# Designing a minibinder against acylphosphatase

How does a small helical protein grip a surface that is partly greasy and partly polar? This site on acylphosphatase sets aromatic rings and prolines beside an arginine, a histidine and exposed backbone. A binder has to cover the nonpolar parts while compensating any polar group that it strips of water.

Target sequence: MSDLASVQIAVYGLVQGVFFRYFTEQKARQLGLTGYVRNLPQEGTVEVRAEGERNKLETLINYLKVGPPTAKVTDVTTKWSEYTGGYFAFHIRH

Starting binder: SREELEREAEKVIRRVARAAEGEEGERIIFEAARNLDLFLILMKTLFDRAEASGSPNAGRERELADRIRKAGDDDPEEVARLTVELIKVLAAQ

This is the structural model for those sequences.
Amino acid sequence: MSDLASVQIAVYGLVQGVFFRYFTEQKARQLGLTGYVRNLPQEGTVEVRAEGERNKLETLINYLKVGPPTAKVTDVTTKWSEYTGGYFAFHIRH
Amino acid sequence: SREELEREAEKVIRRVARAAEGEEGERIIFEAARNLDLFLILMKTLFDRAEASGSPNAGRERELADRIRKAGDDDPEEVARLTVELIKVLAAQ
């Protein structure tokens, strides 16, 4: 709680149709993070916005670099920003 | 462990393959999916088998896998129905 942050994450690779959003939701909730995950169909990518403790966010990013066993992650990009407190849970967006 | 999840996934596959009705198979899939780690290993196992298949049914197996991927996170009932069908086609060999 001493260092809250926000991060926007883009996940590239074989990452849609492989249950990536379920995987992300499980990990983010276990870490106590808030935000959302969604598919970006035109780009074939997964977008994540997550907020919480910086060290937990870093742990989430490391999970996303691996992904679920059904996925093939090729790249993960991040953009950090200030914590907003605008999310009260972690949800899948459609 | 990974090996334990793989053994449990094999048990799920056998139970679904032996289910007399599709609805029974779907209930078995939904119960397995309560453990996301088990569900993900199950899906990887089935996708790998469909990809590697040289059977006369290989085209159908791959088509079913593609339909499961298309349904994805958005339609868990469709995923379950298609997963049952894929398991039965794989077992028929």

Every structure here, and every gain, loss or tie in binding, is estimated by computation and has not been measured. Each mutant is made from the best design so far and compared with it, and all substitutions are in the binder.

1. Q: The first mutant combines F39M, L40I and V79A. All three original residues touch target F19, and L40, in helix 3, also meets target F23, P68 and P69. Does this set favour or disfavour binding? A: It is predicted to disfavour binding strongly, and no reliable bound structure emerges. Reshaping so much of the surface around F19 may spoil the fit, though no single substitution can be blamed. The starting design stays.

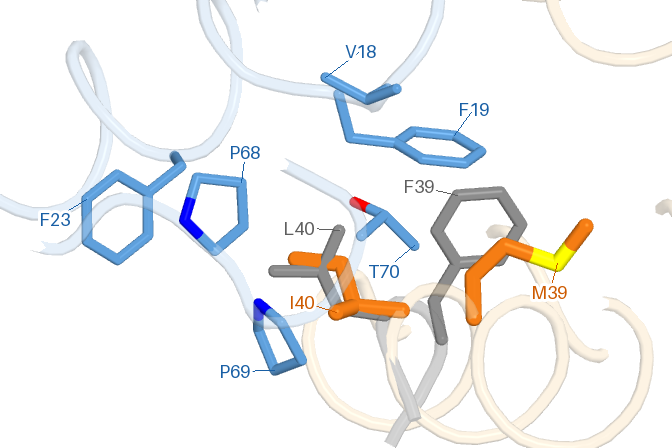
L40I and F39M near target F19, F23, P68 and P69, with old side chains in gray, new ones in orange and target residues in blue. Each close-up shows one of several predicted models, with close polar atoms joined by dashes; the text follows the consensus of the predictions, so the two can differ.

2. Q: Binder F39 lies against target F19, I41 against target P69, and R69, in helix 4, against target G17. Do F39M, I41L and R69Y together strengthen the hold? A: No, predicted binding gets much weaker, and the binder cannot be placed with confidence. Both mutants so far share F39M, which makes the lost ring a suspect, but each has other substitutions too.

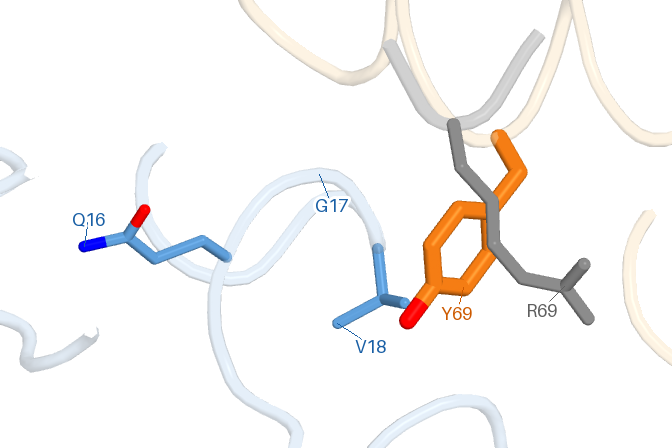
R69Y beside target Q16, G17 and V18.

3. Q: E21N removes a negative charge from a binder loop position that makes no lasting contact with the target. Would you expect it to bind better or worse? A: Neither; the prediction is about the same. The asparagine also stays clear of the target, which probably explains the indifference. The substitution is not kept.

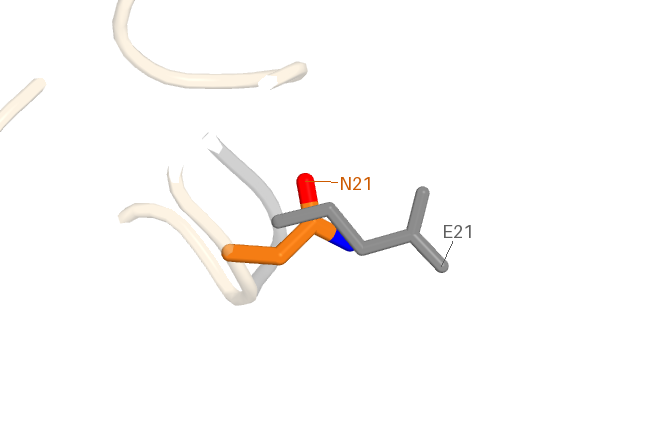
E21N, with no target residue near enough to be drawn.

4. Q: Binder D74, in a loop, forms a salt bridge with target R21 and a hydrogen bond with target H94. Is D74E affinity-enhancing, affinity-reducing or neutral? A: Neutral, as modelled. Glutamate keeps both interactions and adds packing against H94, while binder D73 loses its hydrogen bond to the backbone of target R21. Either acid seems able to serve here, and D74 stays.

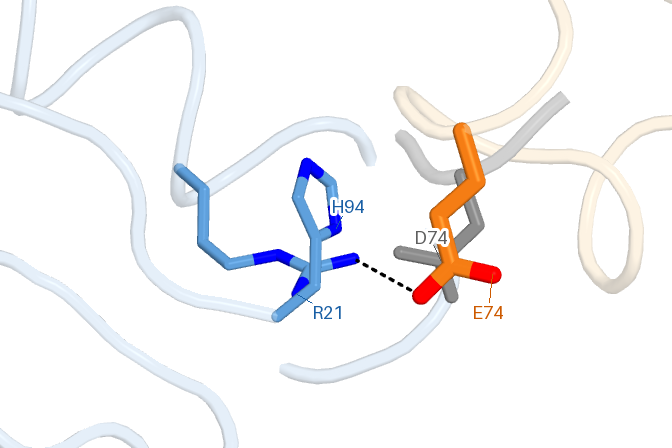
D74E with target R21 and H94.

5. Q: In helix 3, L36 rests on target Y22 and Q26, D37 grazes that same Q26, and F39 meets target F19. Suppose someone claims that L36F, D37Q and F39W make a better binder. Do you agree? A: Disagree; predicted binding is far worse, with no trustworthy docked arrangement. Bulkier side chains one helical turn apart may crowd the interface, although the lost charge could also matter.

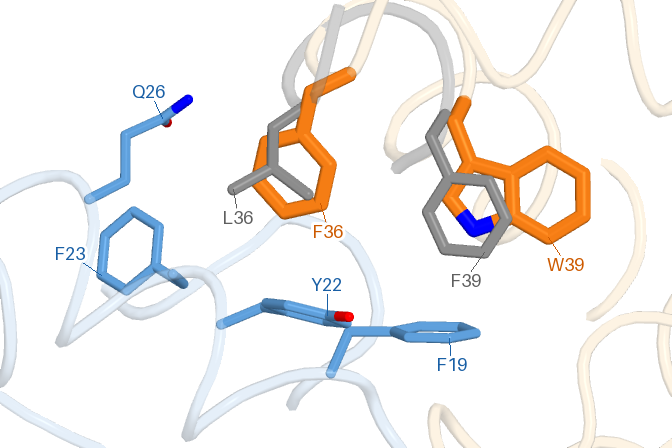
L36F and F39W among target F19, Y22, F23 and Q26.

6. Q: Further along helix 3, F47 contacts target F19 and T70. If we swap in F47W, does the binder hold on any differently? A: Yes, it is predicted to hold on better. Tryptophan keeps both contacts and also reaches target V18. Its larger ring probably covers more of this nonpolar loop surface, and the gain comes even though binder D73 loses its hydrogen bond to the target R21 backbone. W47 is carried forward.

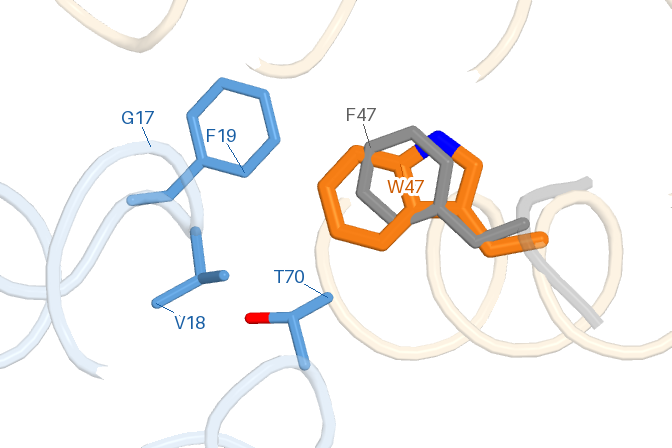
F47W against target G17, V18, F19 and T70.

7. Q: Binder loop residue D73 packs against target R21 and Y22, with a salt bridge to the first and a backbone hydrogen bond to the second. Does D73E favour or disfavour binding? A: It favours binding in the prediction. Glutamate retains those interactions, touches target F19, and hydrogen-bonds to the backbone of target F20 and R21. Binder I68 now meets F19 as well. The extra methylene plausibly lets the carboxylate reach the backbone amides while staying paired with the arginine. E73 joins W47 in the best design so far.

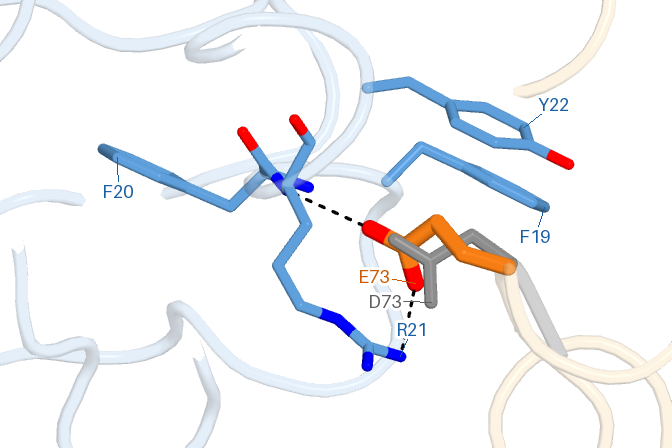
D73E alongside target F19, F20, R21 and Y22.

8. Q: Binder L40 now sits against target F19, P68 and P69. Does L40Y strengthen the grip? A: No, computed binding gets weaker. Tyrosine keeps those contacts, adds target F23, and hydrogen-bonds to the F23 backbone and to target Q26, while binder I68 loses touch with F19. The added contacts do not explain a loss. Perhaps burying the hydroxyl costs more than its bonds repay, or it nudges the binder out of place. L40 stays.

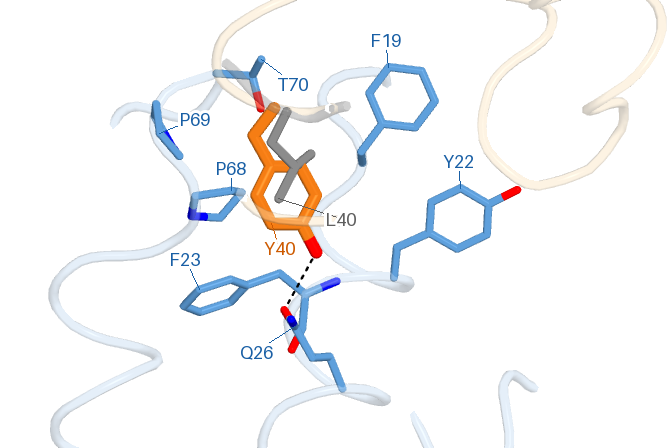
L40Y with target F19, F23, Q26, P68 and P69.

9. Q: The same leucine, on target F19, P68 and P69, now undergoes L40F. With it come G54R and P56A, at loop positions that have no persistent target contact. If you ordered this mutant, should you expect better or worse binding? A: Better; predicted binding improves. F40 keeps the leucine's partners and adds target Y22 and F23, although binder E73 loses its backbone hydrogen bond to Y22. R54 and A56 still do not engage the target. A purely nonpolar ring may suit this aromatic patch, but the loop substitutions could contribute indirectly, so the credit cannot be divided. All three are carried forward.

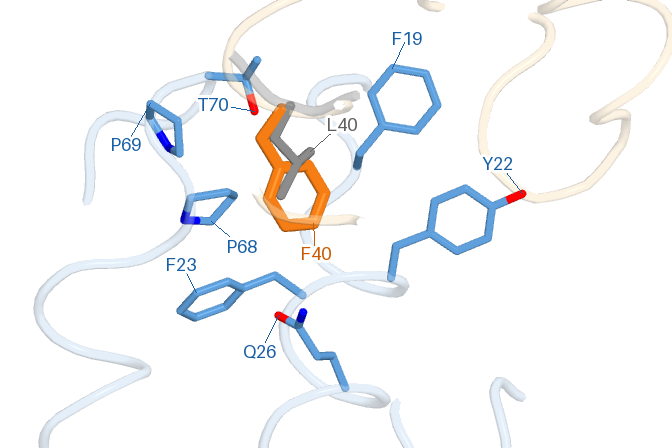
L40F with target F19, Y22, F23, P68 and P69.

10. Q: Binder D74 pairs with the charge of target R21, and both packs against and hydrogen-bonds to target H94. How would you class D74H: affinity-enhancing, affinity-reducing or neutral? A: Strongly affinity-reducing, by computation. Histidine loses the salt bridge and only brushes H94. Binder F39 also leaves target Y22, and new backbone hydrogen bonds between binder E73 and target F19 and Y22 do not compensate. Since glutamate is tolerated here in an earlier design, the negative charge is probably what matters.

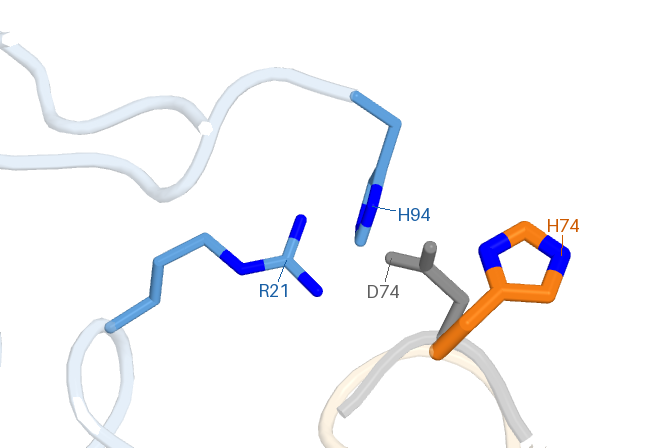
D74H with target R21 and H94.

11. Q: Binder F39 touches target F19 and Y22, W47 covers target V18, F19 and T70, and R69 meets target G17. The claim is that F39Y, W47Y and R69L improve on the best design so far. Agree or disagree? A: Disagree; the mutant is predicted to bind far worse and yields no dependable complex. A smaller ring at 47, a new hydroxyl at 39 or the missing arginine could each contribute.

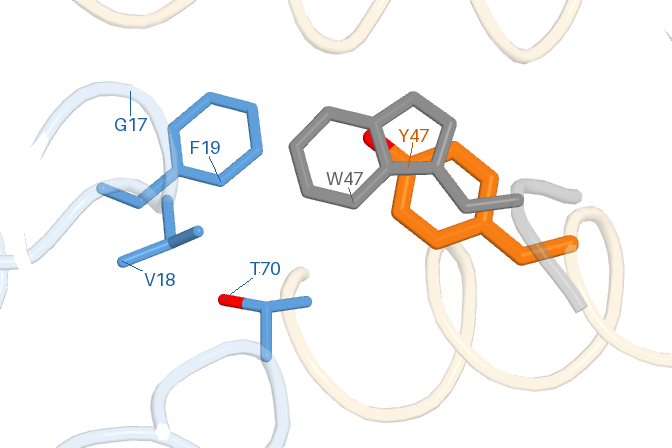
W47Y beside target G17, V18, F19 and T70.

12. Q: Binder D37 skims target Q26, and M43 lies on target F19. Binder E73 packs along target F19, R21 and Y22, bonding to the backbone there and to the arginine's charge. Does swapping in D37I, M43D and E73G change the hold? A: Yes, the modelled hold is much poorer, with no convincing bound position. Glycine removes the whole side chain at 73, and aspartate at 43 would put a charge against a nonpolar ring. Either could be costly, but neither is tested alone.

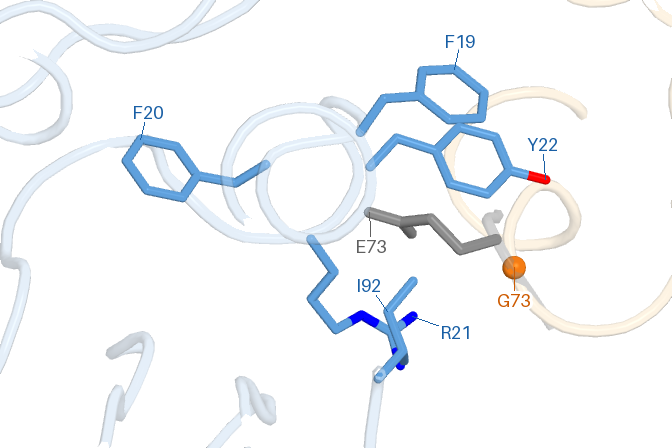
E73G near target F19, F20, R21 and Y22, with the mutant laid onto the earlier design's pose.

13. Q: Take F39W, R69Y and E73D. Binder F39 contacts target F19 and Y22, R69 contacts target G17, and E73 engages the target stretch from F19 to Y22. Is binding favoured or disfavoured? A: Heavily disfavoured, according to the prediction, and the binder's placement is uncertain. E73D undoes an earlier gain. F39W and R69Y have each appeared in another poorly faring mutant, but always in company, so their shares are unknown.

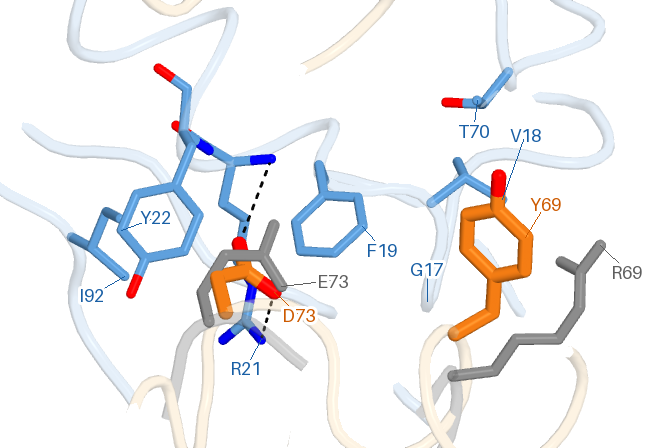
E73D and R69Y near target G17, V18, F19, R21 and Y22.

14. Q: Binder W47 spans target V18, F19 and T70. Does W47S, on its own, strengthen binding? A: No, predicted binding becomes far weaker, and no credible complex is found. Tryptophan does better than phenylalanine here and serine much worse than tryptophan, which suggests that this position needs a broad nonpolar face to lay over the target's loops.

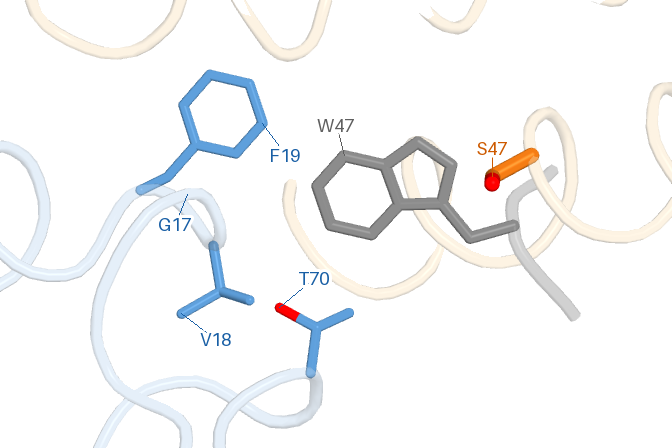
W47S beside target G17, V18, F19 and T70.

15. Q: Binder F30, in helix 2, has no stable target contact. F40 nestles among target F19, Y22, F23, P68 and P69, and E73 holds target R21 and the nearby backbone. Would a mutant with F30R, F40L and E73D bind better or worse? A: Much worse, as computed. Leucine gives up Y22 and F23, while aspartate keeps the salt bridge and still bonds to the backbone. R30 makes no lasting contact. Elsewhere, binder F39, I68 and R69 lose target Y22, F19 and G17, respectively. The two reversions probably loosen the packing, and F30R might also disturb the binder's own fold.

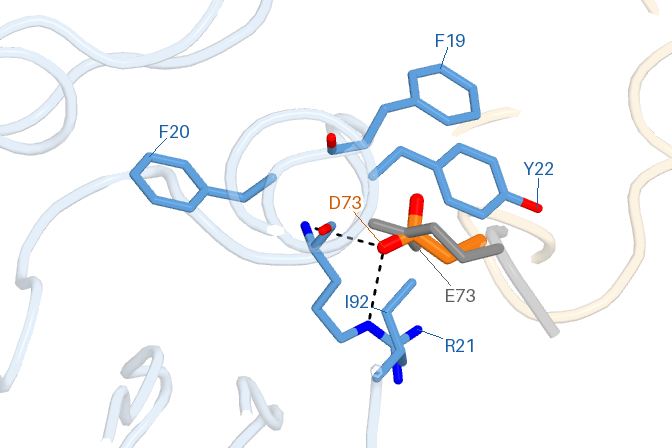
E73D alongside target F19, F20, R21 and Y22.

16. Q: Binder F40 covers the target's aromatic and proline patch, loop residue G72 just grazes target F19, and E73 bonds to target F20 and R21. Is the combination F40V, G72F and E73D affinity-enhancing, affinity-reducing or neutral? A: It is predicted to be sharply affinity-reducing, leaving no well-defined complex to inspect. Shorter side chains at 40 and 73 may fall short of their partners, and a ring in place of glycine may strain the loop. These effects cannot be separated.

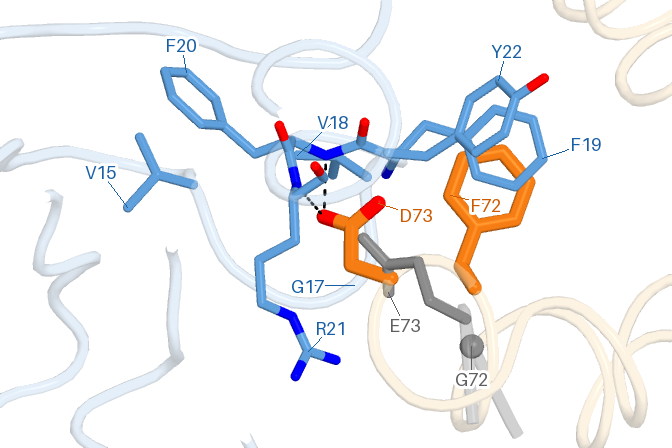
E73D and G72F near target G17, V18, F19, F20, R21 and Y22.

The best design overall is mutant 9, which carries L40F, F47W, G54R, P56A and D73E. It is predicted to bind far better than the starting design, and its interface is modelled with confidence.

Final binder: SREELEREAEKVIRRVARAAEGEEGERIIFEAARNLDLFFILMKTLWDRAEASRSANAGRERELADRIRKAGEDDPEEVARLTVELIKVLAAQ

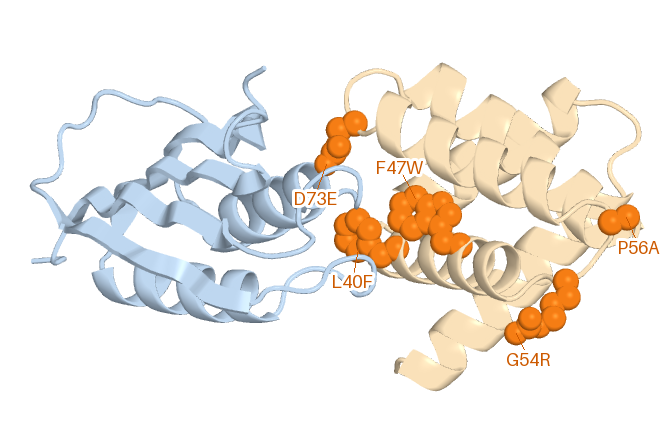
The whole final complex, with the target in pale blue, the binder in pale orange and the side chains that differ from the start as orange spheres.

So what does this target want from a binder? The predictions favour a nonpolar cradle around target F19, built from binder F39, F40, M43, W47, I68 and V79. Tryptophan is the best residue tried at 47. At 40, phenylalanine reaches across the target's aromatic rings and prolines, although its benefit is seen only alongside two loop substitutions. Around the rim, binder L36 meets target Y22 and Q26, I41 and K44 meet target P69, and R69 meets target G17.

On the polar side, the predictions favour two acids facing target R21: glutamate at binder position 73, long enough to bond well to the target backbone, and aspartate or glutamate at 74, which also engages target H94. They argue against serine at 47, histidine in place of the acid at 74, and tyrosine at 40, despite its extra hydrogen bonds. Every mutant that replaces binder F39 or R69 also fares badly in the models, so both are sensibly kept, though neither is tested alone.